Ranking nanobody variants against a Mycobacteriales exonuclease

The starting design is a nanobody modelled against an exonuclease from Mycobacteriales. Its CDRs and framework cover a target helix, while part of CDR3 pairs backbone to backbone with a neighbouring strand. All structures and outcomes here are computed predictions, and none comes from an experiment.

Target sequence: MRTDSIRARRARDRRSRGLRSPLLPQSVPAWMSRADEFDAVVIEAIAEIDAKWHDQLRELNIAVDDVPRMLPIDPSTIQWPAEVSADRAVPLARLIPASVDAEGNWTRAQVVVFRRPLELRSRDRDDLADLLREVLIEQVATYLGIDEDTVENGPG

Starting design: QLQLVESGGGLVQPGGSLRLSCEASGFTVGDYYNGWYRQAPGKQRELVAFIYTDGSTLYADSVKGRFTISRDNAKNTVYLQMNSLRPEDTAIYYCATIDRREGIPTIYSLYWGKGTPVTVSS

Structure prediction before any mutation:
């Protein structure tokens, strides 16, 4: 299902360095996000889900890593744990459960999304937002122990 | 502990202005990403305006030219100046702060205020 993603546009920045970024790269792909723009897409997707599931998501953090740092359960069949959202051999996100760290402090559960794989599978910002939403719905469904359709439609 | 308290909402006529404030405690607003979101009855929560740590801003298309986000580090407060208000701006407005802890992975902790209602009607 297509989403009602919020289109956020960066306002023209009066602080812009009109001085001069004559040193901009020869060609930066127009769709490739900056870290700040990726953050905005993540926040938009979370706000959409949080509007429906706020009370249930109070103890869930979102995290971003540039690249996956795990191996499949079985490399020959490219099988991932249920906590991983992947496109074949490439993880897009994972759920890390809540735990107690080495210092005895409670650590919230985390959904970690992987920026590079997500950007490389997206043609533009809108495509990235759609893919990220799909992945986050999968991860929230796993976190809550419910199906994805329920996450997408809300608690009732 | 991060806390956000919104104020400045209320009833206003179309064409009027309001200034929303979000006072933060437990952190310094200039070190974090801050934003305003809104939710009308029966609708999804949507981004209104966002301010990055370097001071650059981002606005929803529906509010560009009418709303201005800003912050005052001395008062530890984020503002949303809303001008030329329309009935479709009626919503509960939420302040949000993103605590971004860089690392492997970089962790985003999203914090919301309780919201302040804005009603635009004649």
């Amino acid at each position: 299902m297509r989403t009602d993603s919020i289109r956020a546009r960066r306002a023209r920045d009066r602080r812009s360095r009109g001085l001069r970024s004559p040193l901009l790269p020869q060609s930066v792909p127009a769709w490739m996000s900056r870290a700040d723009e990726f953050d905005a897409v993540v926040i938009e997707a979370i706000a959409e889900i949080d509007a429906k599931w706020h009370d249930q998501l109070r103890e869930l953090n979102i995290a971003v890593d540039d690249v996956p740092r795990m191996l499949p359960i079985d490399p020959s069949t490219i099988q991932w744990p249920a906590e991983v959202s992947a496109d074949r051999a490439v993880p897009l996100a994972r759920l890390i459960p809540a735990s107690v760290d080495a210092e005895g402090n409670w650590t919230r559960a985390q959904v970690v999304v992987f920026r590079r794989p997500l950007e490389l599978r997206s043609r533009d910002r809108d495509d990235l937002a759609d893919l990220l939403r799909e992945v986050l719905i999968e991860q929230v469904a796993t976190y809550l122990g419910i199906d994805e359709d329920t996450v997408e439609n809300g608690p009732g | 502990q991060l806390q956000l308290v919104e104020s400045g909402g209320g009833l206003v006529q179309p064409g009027g202005s309001l200034r929303l404030s979000c006072e933060a405690s437990g952190f310094t607003v200039g070190d974090y990403y801050n934003g305003w979101y809104r939710q009308a009855p029966g609708k999804q929560r949507e981004l209104v305006a966002f301010i990055y740590t370097d001071g650059s801003t981002l606005y929803a298309d529906s509010v560009k030219g009418r709303f201005t986000i800003s912050r005052d580090n001395a008062k530890n407060t984020v503002y949303l100046q809303m001008n030329s208000l329309r009935p479709e701006d009626t919503a509960i407005y939420y302040c949000a702060t993103i605590d971004r802890r860089e690392g492997i992975p970089t962790i985003y902790s999203l914090y919301w205020g309780k919201g302040t209602p804005v009603t635009v009607s004649s």

Residues are numbered sequentially along each chain, not by an antibody scheme. Each variant makes one replacement in the current lead, the best binder so far, and is compared with it.

1. Q: Binder Y108, in CDR3, touches target D39, I62 and V64, and hydrogen-bonds to D39 and, through the backbone, to I62. If we change Y to K at position 108, do we lose affinity? A: Yes, predicted affinity falls, and the starting design remains the lead. The variant cannot be placed reliably on the target. A flexible, charged lysine probably substitutes poorly for a ring lying between helix and strand.

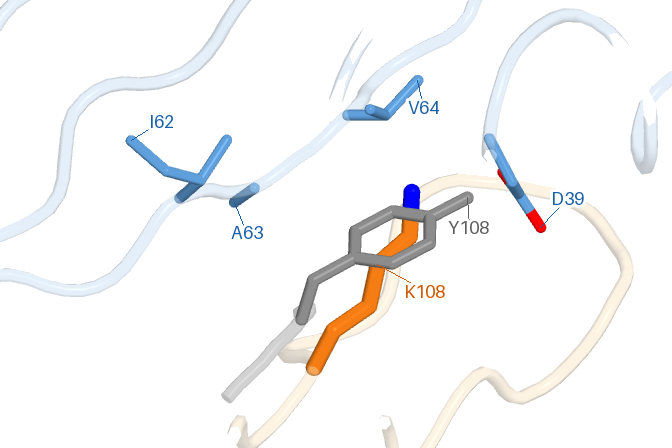
Y (gray) to K (orange) at position 108, overlaid on the earlier pose, with target D39, I62, A63 and V64 in blue. In every panel, a dashed line is a polar contact in that particular model; the discussion ignores those that don't recur across predictions.

2. Q: Binder Y52, in CDR2, only grazes target A40. Does Y to E at position 52 enhance affinity? A: No, predicted affinity is comparable, so tyrosine stays. The binder shifts, and glutamate finds no lasting partner. The tyrosine apparently has little contact to lose.

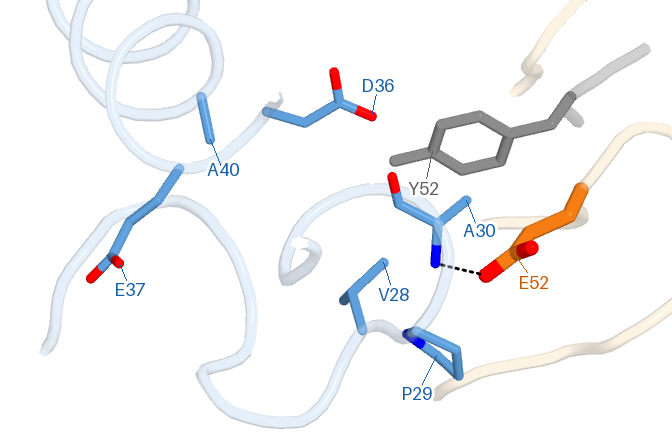
Y to E at position 52, with target residues including D36, E37 and A40.

3. Q: Binder S109, in CDR3, brushes target N61. Does S to R at position 109 push affinity up or down? A: Up, in the prediction, and this variant becomes the lead. Arginine itself holds no stable contact, but the binder repositions: its L110 meets target A47, while its Y108 stops packing against target I62. The benefit may therefore be indirect.

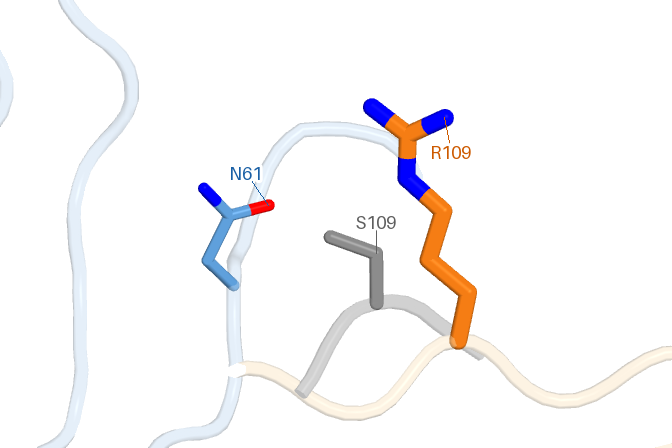
S to R at position 109, with target N61.

4. Q: Binder R100, in CDR3, rests against target D39 and forms a salt bridge with it. How does R to N at position 100 compare with the current lead? A: It falls far short in predicted affinity and is dropped. No dependable binding pose emerges. Asparagine is shorter and neutral, so loss of the charge pair is the likely cause.

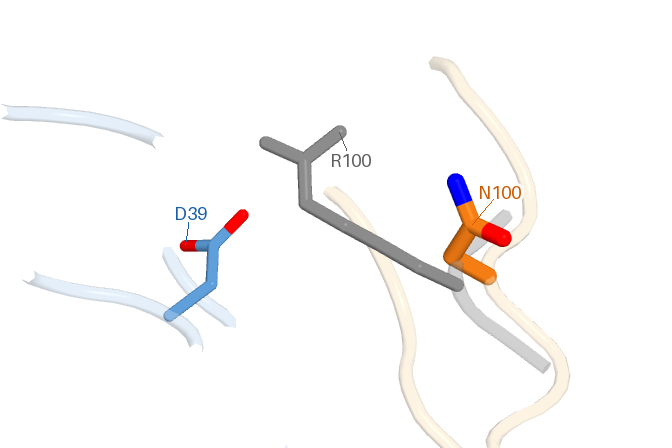
R to N at position 100, with target D39.

5. Q: Binder L110, in CDR3, lies against I46 and A47 of the target helix. True or false: L to D at position 110 boosts affinity. A: False; predicted affinity drops sharply, and leucine stays. The variant's placement is uncertain. Aspartate probably suffers both from losing nonpolar contact and from bringing a negative charge near target D50.

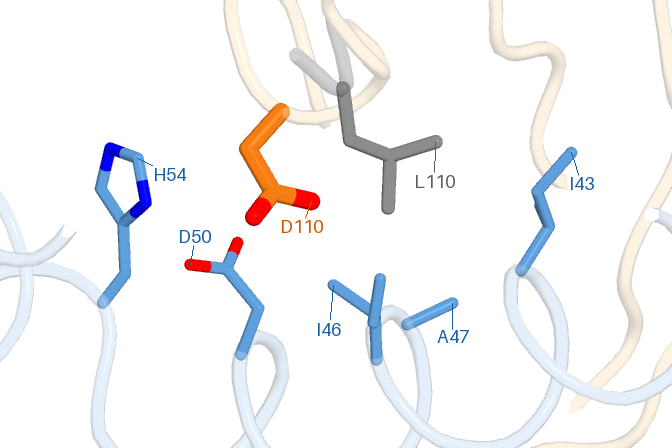
L to D at position 110, overlaid on the earlier pose, with target I43, I46, A47, D50 and H54.

6. Q: Binder Y108 now touches target D39, V42, I43, I46 and V64, and still hydrogen-bonds to D39. Is there any binding benefit from Y to W at position 108? A: None; it is a predicted liability and is set aside. Tryptophan keeps the backbone bond to target I62 and much of the packing, but loses the bond to D39. Elsewhere, binder contacts move from target A47 and A51 toward I43. The missing hydroxyl and the larger ring may both contribute.

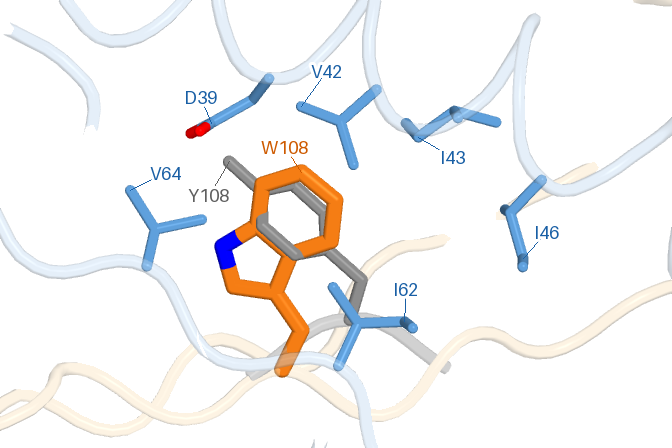
Y to W at position 108, with target D39, V42, I43, I46, I62 and V64.

7. Q: Binder D54, in CDR2, has no consistent contact with the target. If we change D to S at position 54, do we lose affinity? A: No, we gain a great deal of predicted affinity, and the variant takes the lead. Serine has no stable partner either, but binder Y52 now reaches target M32, and binder W112 reaches target A51 and H54. Removing a negative charge may ease repulsion from this acidic target, though the contacts alone do not establish that.

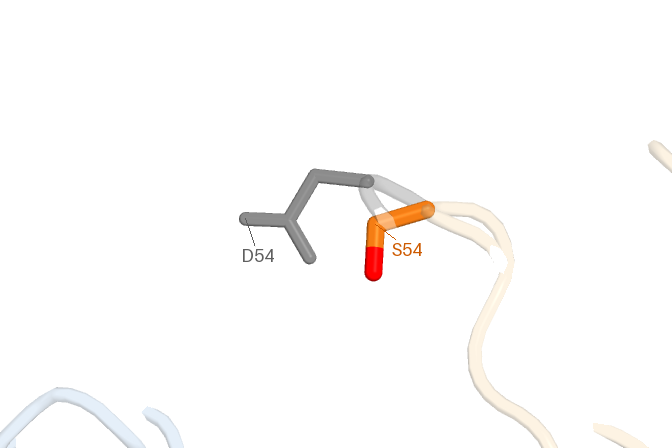
D to S at position 54, with no target residue near enough to draw.

8. Q: Binder Y108 still hydrogen-bonds to target D39, with its ring against target V42, I43, I46 and V64. Does Y to F at position 108 enhance affinity? A: No, predicted affinity is diminished, so tyrosine is kept. Phenylalanine preserves the same packing and backbone pairing but loses the bond to D39, and binder W112 parts from target A51 and H54. Since only the hydroxyl is removed, its hydrogen bond probably matters.

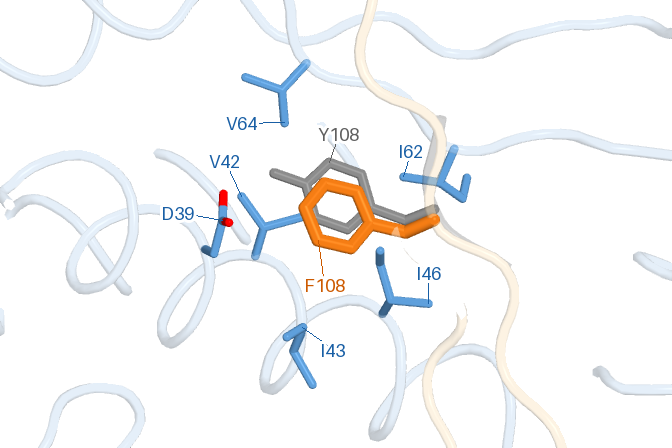
Y to F at position 108, with target D39, V42, I43, I46, I62 and V64.

9. Q: Binder Y33, in CDR1, hydrogen-bonds to target D39 and leans on target I43. Which way does Y to N at position 33 move affinity? A: Far down, by prediction, and the lead is unchanged. Asparagine keeps neither contact, and binder Y37, R45 and W112 lose packing at target A47 or A51. It is probably too short to reach the helix as tyrosine does.

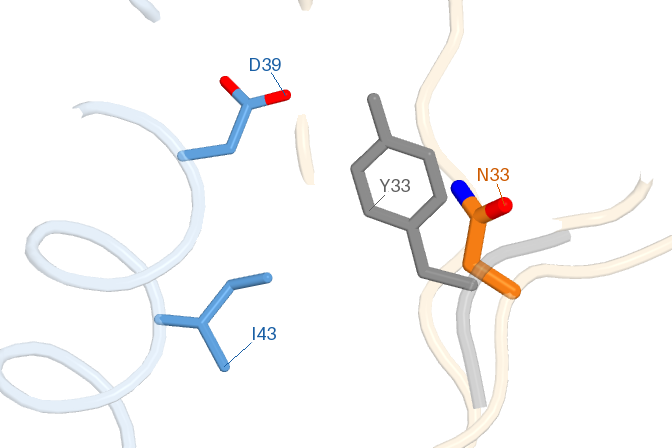
Y to N at position 33, with target D39 and I43.

10. Q: Binder I98, in CDR3, sits against target I43. How does I to Y at position 98 compare with the current lead? A: Its computed affinity is much lower, so isoleucine stays. Tyrosine still touches I43, but target D39 loses both its hydrogen bond from binder Y33 and its salt bridge with binder R100. The bulky ring likely displaces these neighbours.

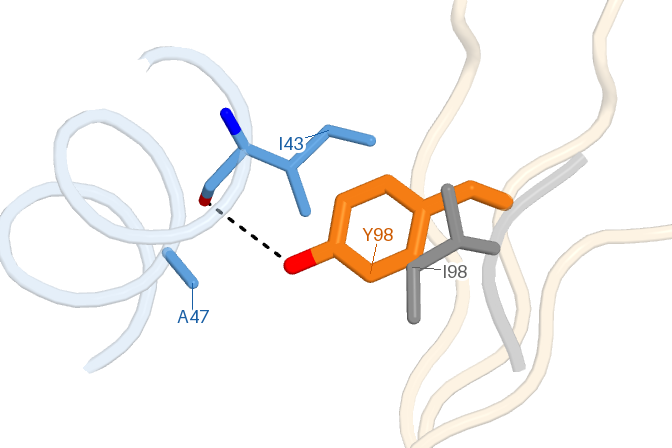
I to Y at position 98, with target I43 and A47.

11. Q: Binder Y52 now contacts M32, in a target loop. True or false: Y to F at position 52 boosts affinity. A: True, predicted affinity rises, and this is the new lead. Phenylalanine touches target M32, D36 and A40, and binder L58 also meets M32. Without its hydroxyl, the ring seems to settle closer, giving packing that neither tyrosine nor glutamate achieves.

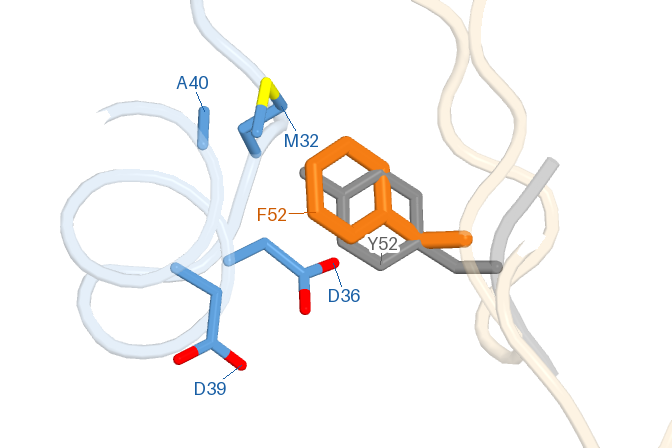
Y to F at position 52, with target M32, D36, D39 and A40.

12. Q: Binder Y59, in CDR2, makes only glancing contact with target P25. Is there any binding benefit from Y to F at position 59? A: No benefit or harm is predicted, and the lead stands. Phenylalanine has no persistent contact, and binder Q44 loses its hydrogen bond to target K52. Neither that bond nor this peripheral hydroxyl appears to matter much.

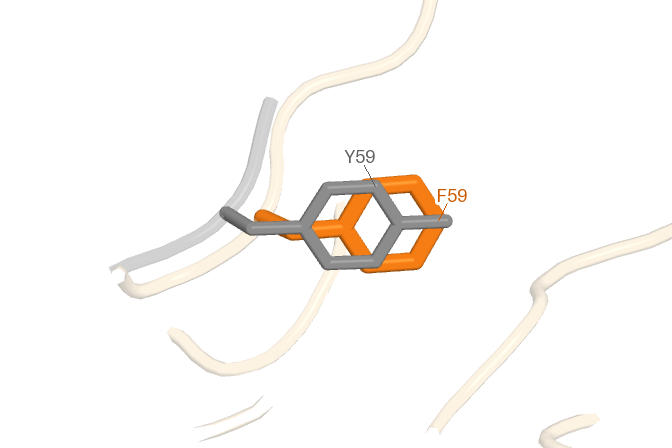
Y to F at position 59, with no target residue near enough to draw.

13. Q: In the current lead, binder R109 hydrogen-bonds to target N61 and lies near the similarly charged target R108. If we change R to K at position 109, do we lose affinity? A: No, predicted affinity is about the same, and the lead keeps arginine. Lysine bonds to the backbone of target R58 instead and remains near target R108. One polar contact plausibly makes up for the other.

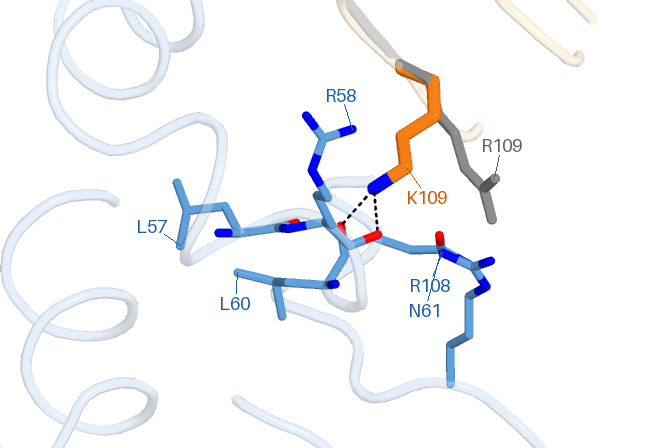
R to K at position 109, with target L57, R58, L60, N61 and R108.

14. Q: Binder R100 retains its packing and salt bridge with target D39. Does R to K at position 100 enhance affinity? A: No, modelled affinity is comparable, so arginine stays. Lysine reproduces both interactions. Taken with the asparagine variant, this suggests that the position needs a positive charge on a long side chain.

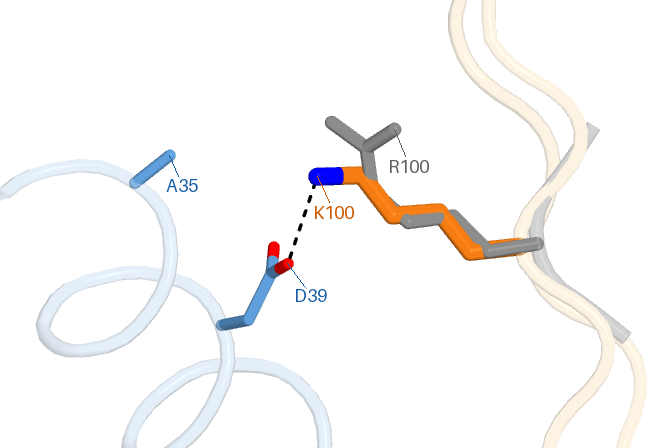
R to K at position 100, with target A35 and D39.

15. Q: Binder L110 now covers target I46, A47 and D50. Does L to A at position 110 push affinity up or down? A: Steeply down, in the prediction, and leucine is retained. Alanine holds none of these contacts; binder Y108 also loses target I43, and binder W112 loses target A51. Because neutral alanine fares badly, as aspartate does, leucine's nonpolar bulk is probably what counts.

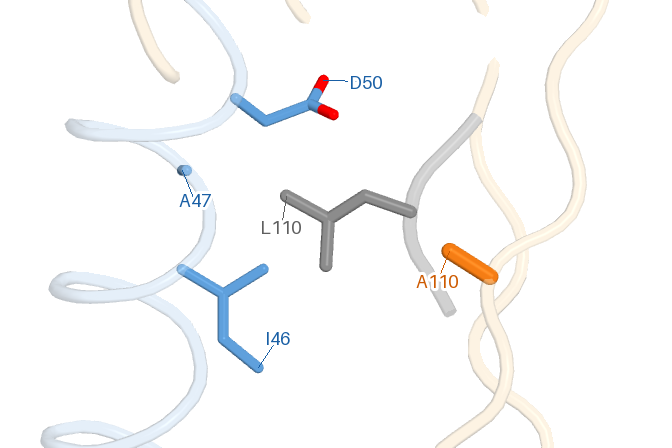
L to A at position 110, with target I46, A47 and D50.

The best design overall is variant 11, which combines S to R at position 109, D to S at position 54 and Y to F at position 52. Its predicted affinity is far above that of the start, and its interface is modelled with confidence.

Final design: QLQLVESGGGLVQPGGSLRLSCEASGFTVGDYYNGWYRQAPGKQRELVAFIFTSGSTLYADSVKGRFTISRDNAKNTVYLQMNSLRPEDTAIYYCATIDRREGIPTIYRLYWGKGTPVTVSS

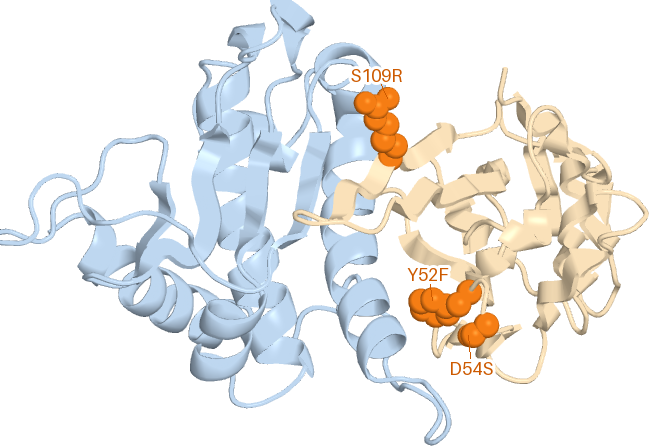
The whole final complex, with the target pale blue, the binder pale orange and side chains that differ from the start as orange spheres.

The predictions favor a binder that surrounds target D39 with partners: tyrosines at binder positions 33 and 108 for hydrogen bonds, and arginine or lysine at 100 for a salt bridge. They also favor close nonpolar cover of target I43, I46 and A47, supplied by binder I98, L110 and the ring of Y108, while the CDR3 backbone pairs with target I62 and V64.

Around this core, the preferred binder residues are phenylalanine at 52, a long basic side chain at 109, and serine at 54, which hydrogen-bonds to target D36 in the final model. Position 59 accepts tyrosine or phenylalanine. The predictions argue against aspartate at 54, a bulky ring at 98, losing the hydroxyl at 108, and short side chains at 33, 100 or 110.